Substitutions in a nanobody against a CENP-V/GFA domain protein

The target is a CENP-V/GFA domain-containing protein from Cyanobacteriota: MSEQKIEHKGSCFCGQISYQVLGEPFWVGHCHCTNCQRFTGSAFLSGALFEKSNFTLLSGEPTKFKSSDWGERGFCSRCGSQLIYEDTRLPDYIAINLGNLDEPNDFSPQMHIWTSSKRQWVHLNDGLPEYPKDPPMEVPA

The starting nanobody, numbered sequentially along its chain, is: EVQLVESGGGVVQPGGSLRLSCVASRIIVGFFLMAWYRQTPGNQRDWLATISVQDRTHYADSVKGRFTVSRDNAKNTVYLQMNSLRPEDTALYYCRDKFYNYWGQGTLVTVSS

Every structure and outcome here comes from computation, and no affinity has been measured.

In the binder's CDR2, Ser52 hydrogen-bonds to target Glu24, and Val53 contacts target Phe26 and Gln110. After changing serine 52 to threonine and valine 53 to isoleucine, how does predicted binding compare with the starting design's? It is far worse, and the starting design remains the incumbent, the best so far. No reliable complex emerges. Each substitution adds only a methyl group, so this loop may have little room, though either could be responsible.

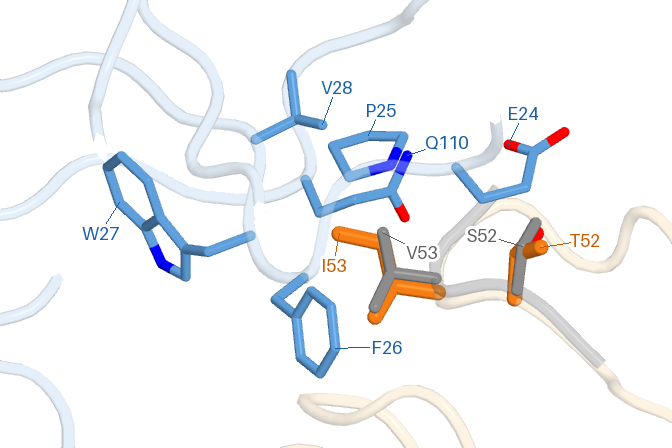
Serine 52 to threonine and valine 53 to isoleucine near target Glu24, Phe26 and Gln110, with old side chains gray, new ones orange and target residues blue. Dashes in these pictures mark polar contacts in a single prediction; a bond that most other predictions lack is treated as absent in the text.

In CDR1, binder Phe32 rests on target Met137, and binder Leu33 on target Glu24 and Phe26. Is binding diminished in the variant that takes phenylalanine 32 to histidine and leucine 33 to tyrosine? No, it is predicted to be enhanced, and this variant becomes the incumbent. Both residues keep the old packing, while His32 adds a hydrogen bond to the Met137 backbone and Tyr33 adds one to target Glu3. Binder Arg26 and Ile28 also engage target Val139. Rings that can both pack and hydrogen-bond probably suit this partly polar surface, but the credit belongs to the pair.

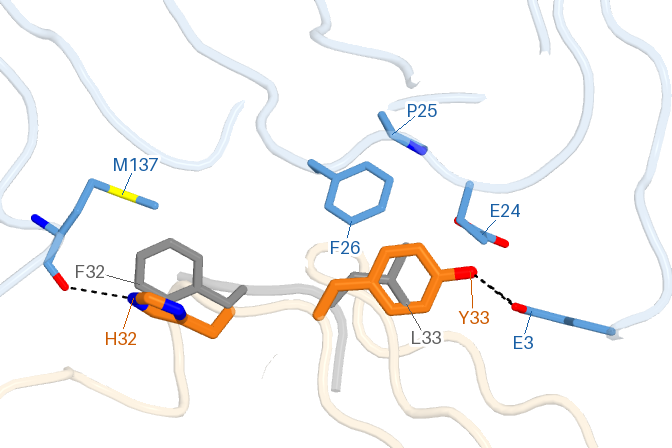
Phenylalanine 32 to histidine and leucine 33 to tyrosine, with target Glu3, Glu24, Phe26 and Met137.

Binder Arg26, in CDR1, makes a backbone-to-backbone hydrogen bond with target Val139 and lies against target Ala141. Does changing arginine 26 to methionine hurt binding? Yes, it is predicted to hurt, and the substitution is dropped. Met26 only grazes target Glu138 and Val139, and binder Ile28 and Phe31 lose packing on the same C-terminal tail. Arginine may help hold that tail in place, even where the bond itself runs through the backbone.

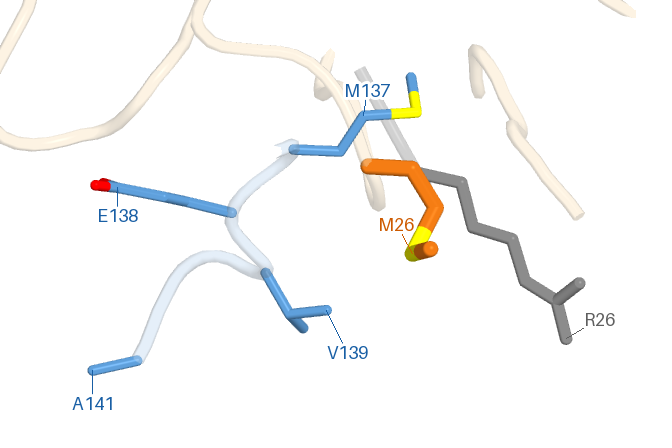
Arginine 26 to methionine beside target Glu138, Val139 and Ala141.

Binder Ser52 sits against target Glu24 and hydrogen-bonds to it. What should serine 52 to phenylalanine do to complex formation? The complex is predicted to be strongly disfavoured, so serine stays. The variant has no dependable docking position. A large nonpolar ring cannot replace a hydroxyl's bond to a carboxylate, and it probably crowds the site too.

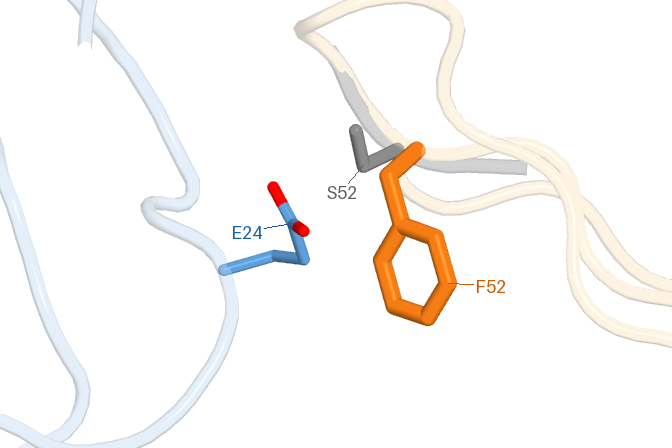
Serine 52 to phenylalanine next to target Glu24.

Binder Tyr33 bonds to target Glu3 and packs against Glu24 and Phe26, while binder Ser52 bonds to that same Glu24. Does combining tyrosine 33 to isoleucine with serine 52 to phenylalanine reduce affinity? Yes, predicted affinity falls steeply, and neither is kept. No convincing complex forms in the model. Phe52 does this by itself, so the variant shows only that Ile33 cannot rescue it.

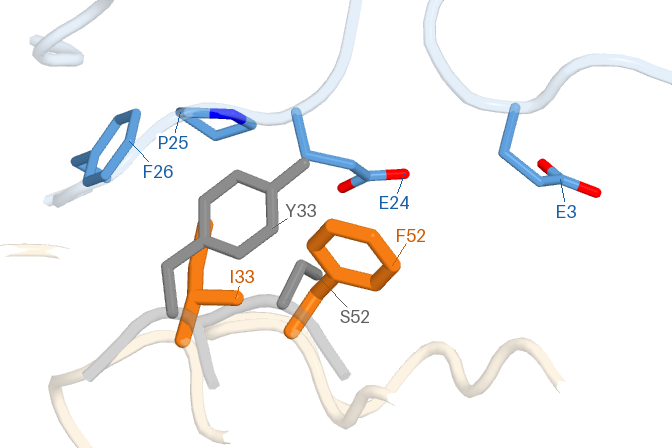
Tyrosine 33 to isoleucine and serine 52 to phenylalanine, with target Glu3, Glu24 and Phe26.

Binder Phe31, in CDR1, nestles against target Met111, Tyr131 and Pro136. So if I change phenylalanine 31 to tyrosine, does binding go down? No, it is predicted to go up, and this variant is the new incumbent, carrying His32 and Tyr33 with it. Tyr31 preserves the ring's packing and gains a hydrogen bond to target Tyr131. The likely benefit is a polar link added without giving up the hydrophobic fit.

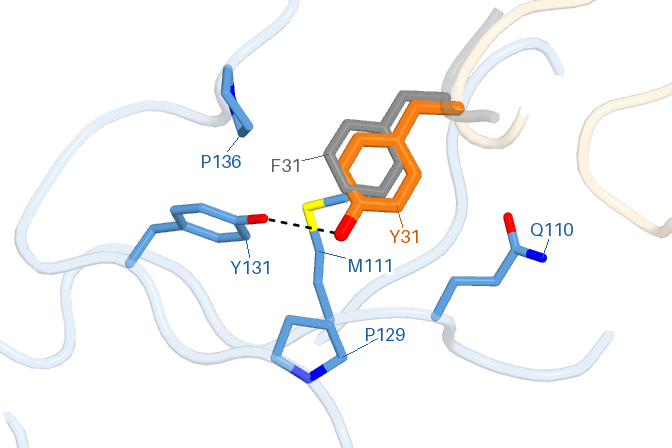
Phenylalanine 31 to tyrosine among target Met111, Tyr131 and Pro136.

Binder Gly30, in CDR1, just brushes target Gln110, and binder Phe99, in CDR3, packs against target Phe26, Tyr93 and Met137. With glycine 30 to lysine and phenylalanine 99 to leucine, how does the variant compare with the incumbent? It is predicted to bind far worse and is set aside. Lys30 still only brushes Gln110. Leu99 keeps Phe26 and Tyr93, gaining a backbone hydrogen bond to the latter, but loses Met137. Leucine may underfill this hydrophobic patch, or losing glycine may strain CDR1.

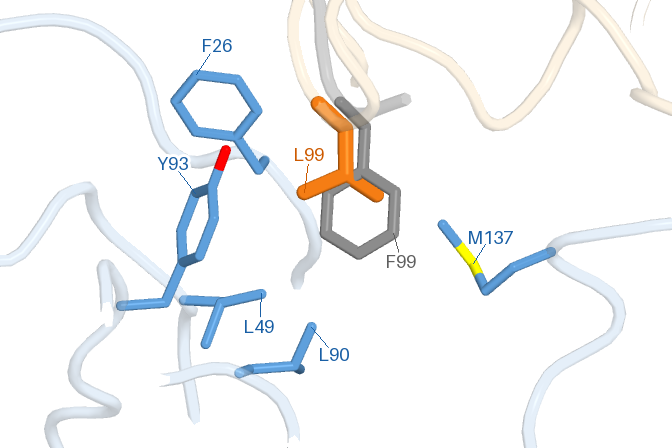
Phenylalanine 99 to leucine, with target Phe26, Tyr93 and Met137.

Binder Tyr33 contacts target Glu3, Glu24 and Phe26. Binder Gln54, in CDR2, touches target Pro25, Val28, Phe107 and Ser108, bonding to the Ser108 backbone. Is binding diminished by tyrosine 33 to asparagine together with glutamine 54 to tyrosine? Yes, greatly so in the prediction, and the incumbent stands. Tyr54 reproduces glutamine's contacts, but Asn33 trades all of tyrosine's for a bond to the Pro25 backbone, and binder Ser52 loses its bond to Glu24. That points toward the missing ring at 33 without clearing Tyr54.

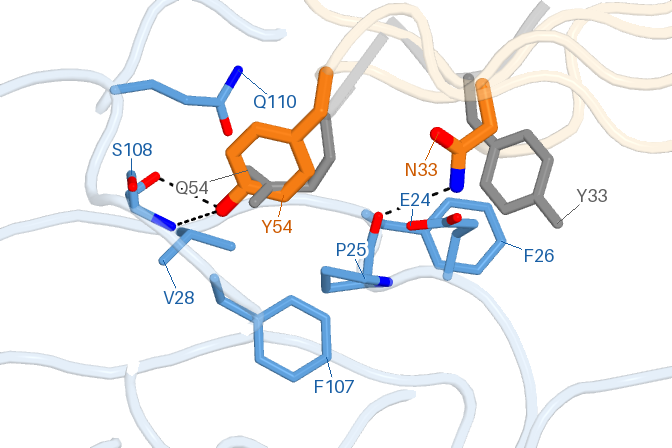
Tyrosine 33 to asparagine and glutamine 54 to tyrosine, with target Glu24, Pro25, Phe26, Phe107 and Ser108.

Binder Val53 rests on target Pro25 and Phe26, and binder Tyr100, in CDR3, on target Met137 and Glu138. Does valine 53 to alanine plus tyrosine 100 to tryptophan hurt binding? Yes, the predicted harm is large, and both are discarded. Ala53 loses Pro25, though its backbone bonds to target Gln110. Trp100 loses Glu138, and binder Arg26 no longer bonds to target Val139. A looser hold on the tail or thinner packing at 53 could explain the result.

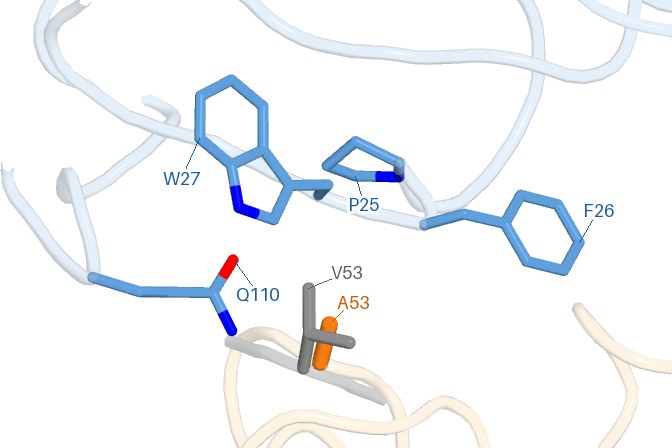
Valine 53 to alanine near target Pro25, Phe26 and Gln110.

Binder His32 lies on target Met137 and bonds to its backbone, while binder Val53 covers target Pro25 and Phe26. What is expected of complex formation after histidine 32 to isoleucine and valine 53 to tyrosine? It is predicted to be heavily disfavoured, leaving the incumbent in place. The model finds no trustworthy arrangement. Isoleucine's side chain cannot hydrogen-bond, and tyrosine may be too large for valine's space, but their effects cannot be separated.

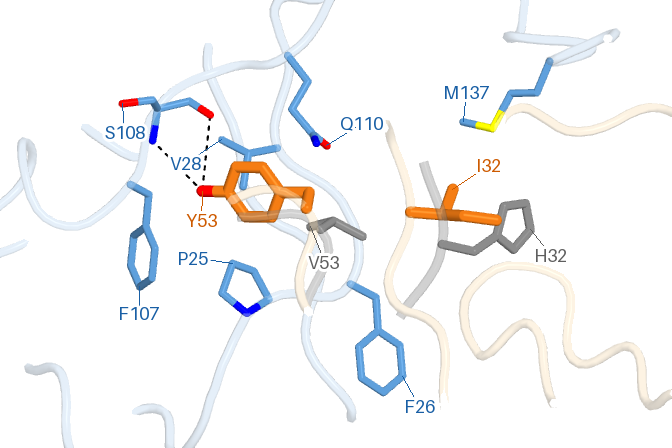
Histidine 32 to isoleucine and valine 53 to tyrosine, with target Pro25, Phe26 and Met137.

In the incumbent, binder Arg26 bonds to the target's Val139 backbone through both its side chain and its own backbone, and touches Ala141. Binder Tyr31 contacts target Met111, Tyr131 and Pro136. Do arginine 26 to lysine and tyrosine 31 to arginine reduce affinity? Yes, predicted affinity drops sharply, and the variant is rejected. Its placement on the target is uncertain. Lysine keeps the charge but lacks arginine's reach and bonding geometry, while Arg31 would bring a charge into a largely hydrophobic site. Either might be costly.

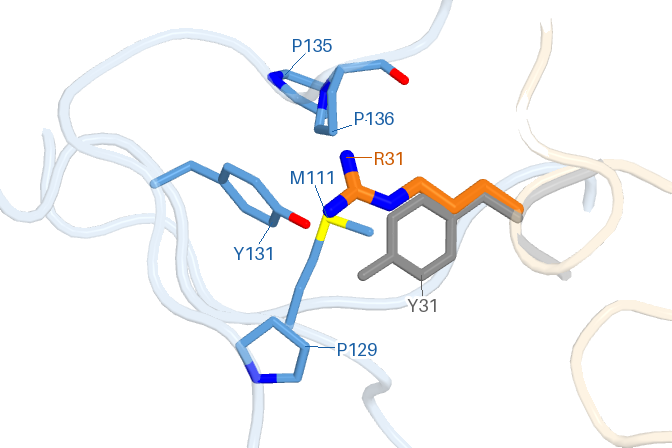
Tyrosine 31 to arginine, laid onto the earlier design's pose beside target Met111, Tyr131 and Pro136.

Binder Arg26 holds target Val139 and Ala141, and binder Tyr31 packs among target Met111, Tyr131 and Pro136. If I introduce arginine 26 to leucine and tyrosine 31 to valine, does binding go down? Yes, it is predicted to drop a long way, so neither carries forward. Leu26 makes no lasting contact, Val31 reaches only Met111, and binder Ile28 and His32 let go of target Val139 and Met137. Together, these shorter nonpolar side chains appear to loosen CDR1's grip on the tail.

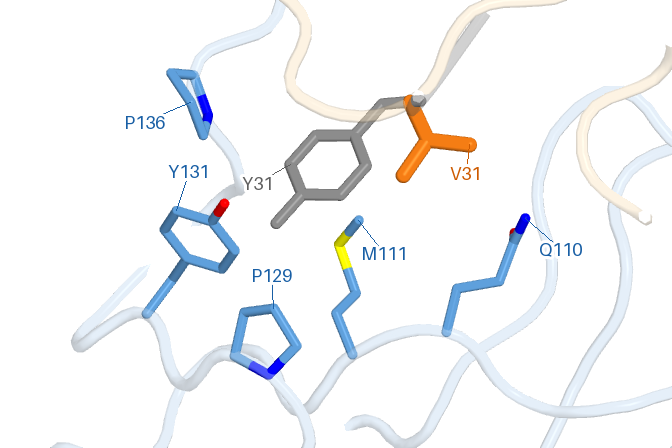
Tyrosine 31 to valine, with target Met111, Tyr131 and Pro136.

Binder Ile27, in CDR1, makes only glancing contact with target Met137 and Val139. Following isoleucine 27 to tyrosine, how does the binder compare with the incumbent? Its predicted binding is much worse, and isoleucine is retained. Tyr27 also just skims the tail, while binder Arg26 loses its bonds to Val139 and binder Val2 loses target Glu138. The damage seems indirect, perhaps because the bulky ring shifts the loop.

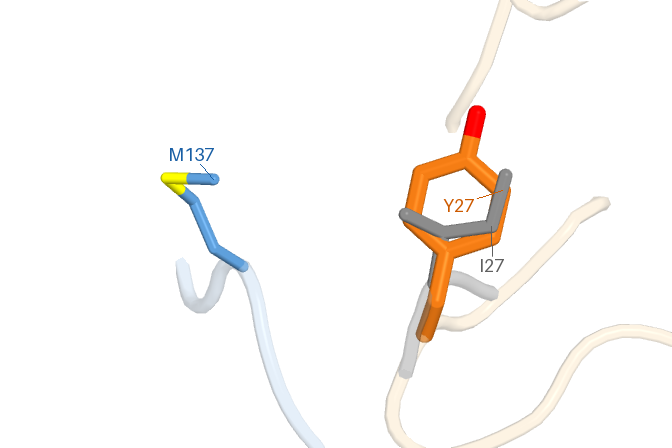
Isoleucine 27 to tyrosine near target Met137.

Binder Lys98, in CDR3, forms a salt bridge with target Glu3 and leans on target Phe26. Is binding diminished in the lysine 98 to phenylalanine variant? Yes, it is predicted to be severely diminished, so lysine stays. Phe98 still packs against Phe26, but the salt bridge is gone. Packing alone apparently cannot replace a positive charge facing this acidic surface.

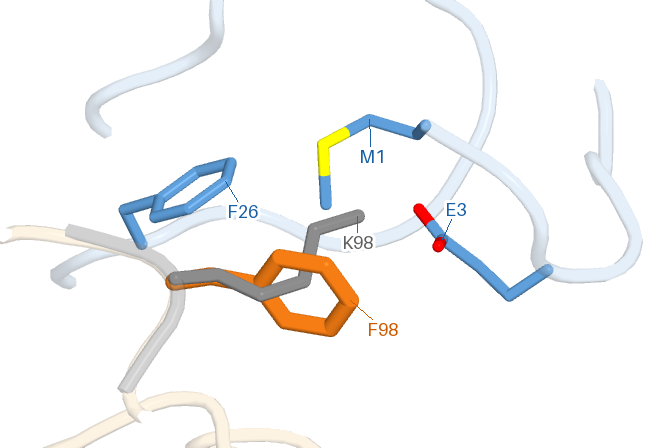
Lysine 98 to phenylalanine, with target Glu3 and Phe26.

Binder Arg56, in CDR2, forms a salt bridge with target Glu24 and bonds to the target's Asp106 backbone, while binder Arg26 holds target Val139 and Ala141. Does arginine 26 to isoleucine with arginine 56 to lysine hurt binding? Yes, badly, according to the prediction, and the incumbent is unchanged. No binding mode is well supported. Lysine may be unable to span both of Arg56's partners, but replacing Arg26 has already proved costly by itself, so this does not settle whether lysine can serve at 56.

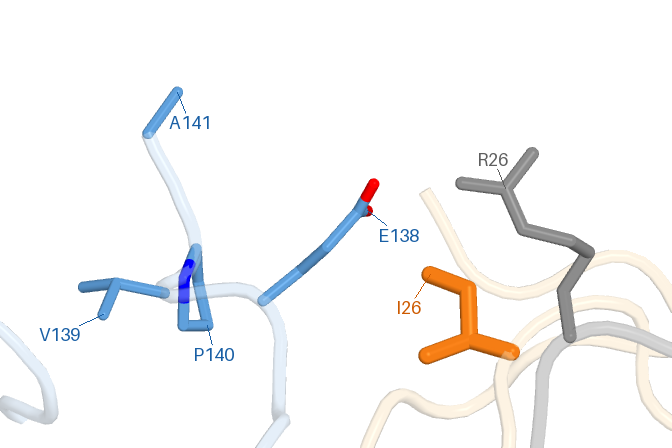
Arginine 26 to isoleucine beside target Glu138, Val139 and Ala141.

Binder Arg56 links target Glu24 with the backbone of target Asp106. What does arginine 56 to glycine alone do to complex formation? It is predicted to disfavour it strongly, and the substitution is not kept. The binder no longer docks convincingly. Glycine removes the charge, the hydrogen-bond donors and the packing surface at once, and any of these may matter.

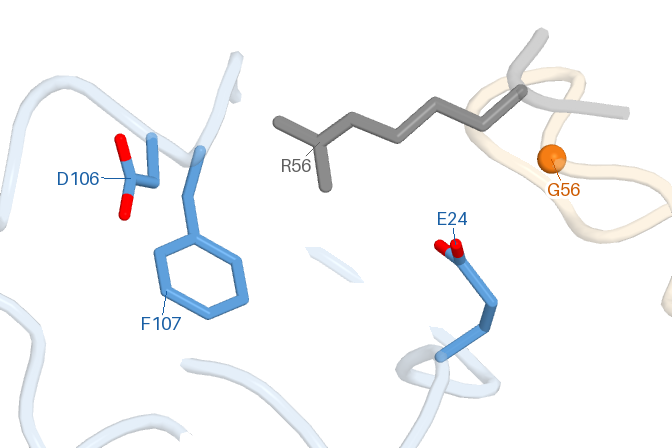
Arginine 56 to glycine, with target Glu24, Asp106 and Phe107.

Binder Arg56 packs along target Glu24 as well as pairing with its charge and bonding to the target's Asp106 backbone. Does arginine 56 to tyrosine reduce affinity? Yes, predicted affinity decreases greatly, and arginine remains. The model cannot place this variant with confidence. Since tyrosine offers bulk and a hydroxyl yet fares as poorly as glycine, arginine's charge and reach are probably what count.

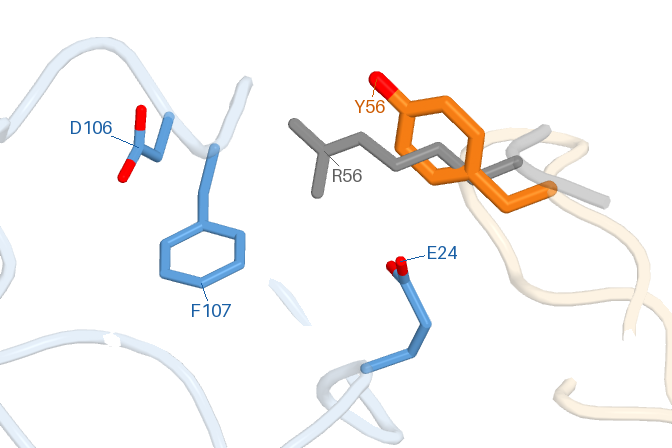
Arginine 56 to tyrosine, with target Glu24, Asp106 and Phe107.

Binder Thr50, in CDR2, touches target Glu3 and hydrogen-bonds to it. So if I change threonine 50 to tyrosine, does binding go down? No, it is predicted to hold about steady, and without a clear gain the incumbent stays. Tyr50 packs against target Glu24 instead, binder His58 loses its bond to that residue, and binder Lys98 switches its salt bridge from Glu3 to target Glu51. The losses and gains seem to balance, perhaps because Lys98 still has an acidic partner.

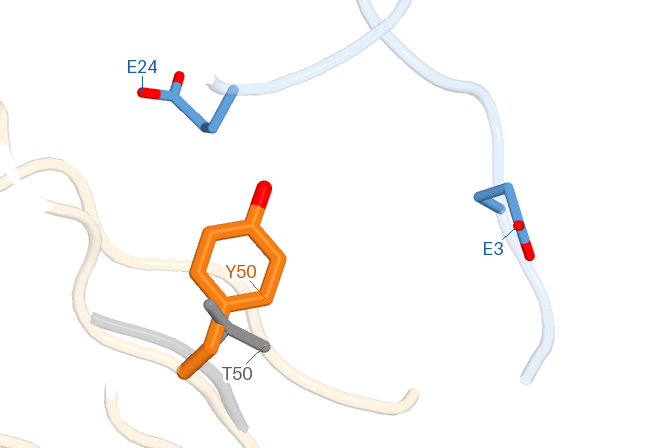
Threonine 50 to tyrosine near target Glu3 and Glu24.

The best design overall carries phenylalanine 31 to tyrosine, phenylalanine 32 to histidine and leucine 33 to tyrosine. It is predicted to bind far better than the start, with a confidently modelled interface.

Its sequence is: EVQLVESGGGVVQPGGSLRLSCVASRIIVGYHYMAWYRQTPGNQRDWLATISVQDRTHYADSVKGRFTVSRDNAKNTVYLQMNSLRPEDTALYYCRDKFYNYWGQGTLVTVSS

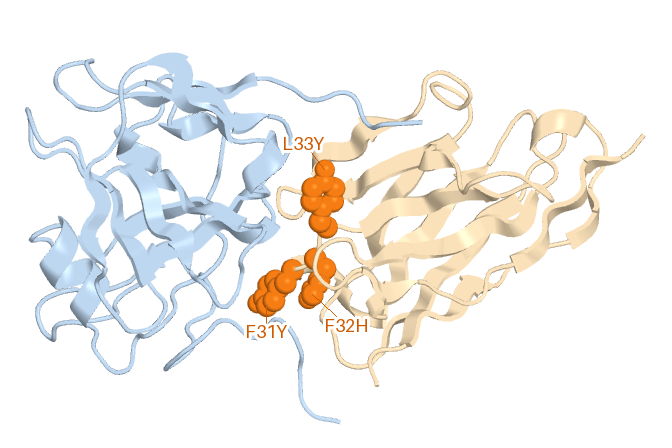
The whole final complex, with the target pale blue, the binder pale orange and the side chains that differ from the start as orange spheres.

What does this target want from a binder? The predictions favour CDR1 rings that both pack and hydrogen-bond: Tyr31 against target Met111, Tyr131 and Pro136, and, as a pair, His32 on target Met137 and Tyr33 across target Glu3, Glu24 and Phe26. They favour arginine at binder position 26 to hold the target's tail, with isoleucine rather than tyrosine beside it at 27.

On the target's acidic surface, they favour a small hydroxyl at binder position 52 and arginine at 56, both facing Glu24, and lysine at 98 near Glu3. Binder Val53 and Phe99 cover target Phe26 and seem worth keeping, though they were changed only alongside other residues. Position 50 accepts threonine or tyrosine. The predictions argue against bulk at 52, against uncharged replacements for Arg26, Arg56 or Lys98, and against changes that loosen the hold on the target's tail from Met137 to Ala141.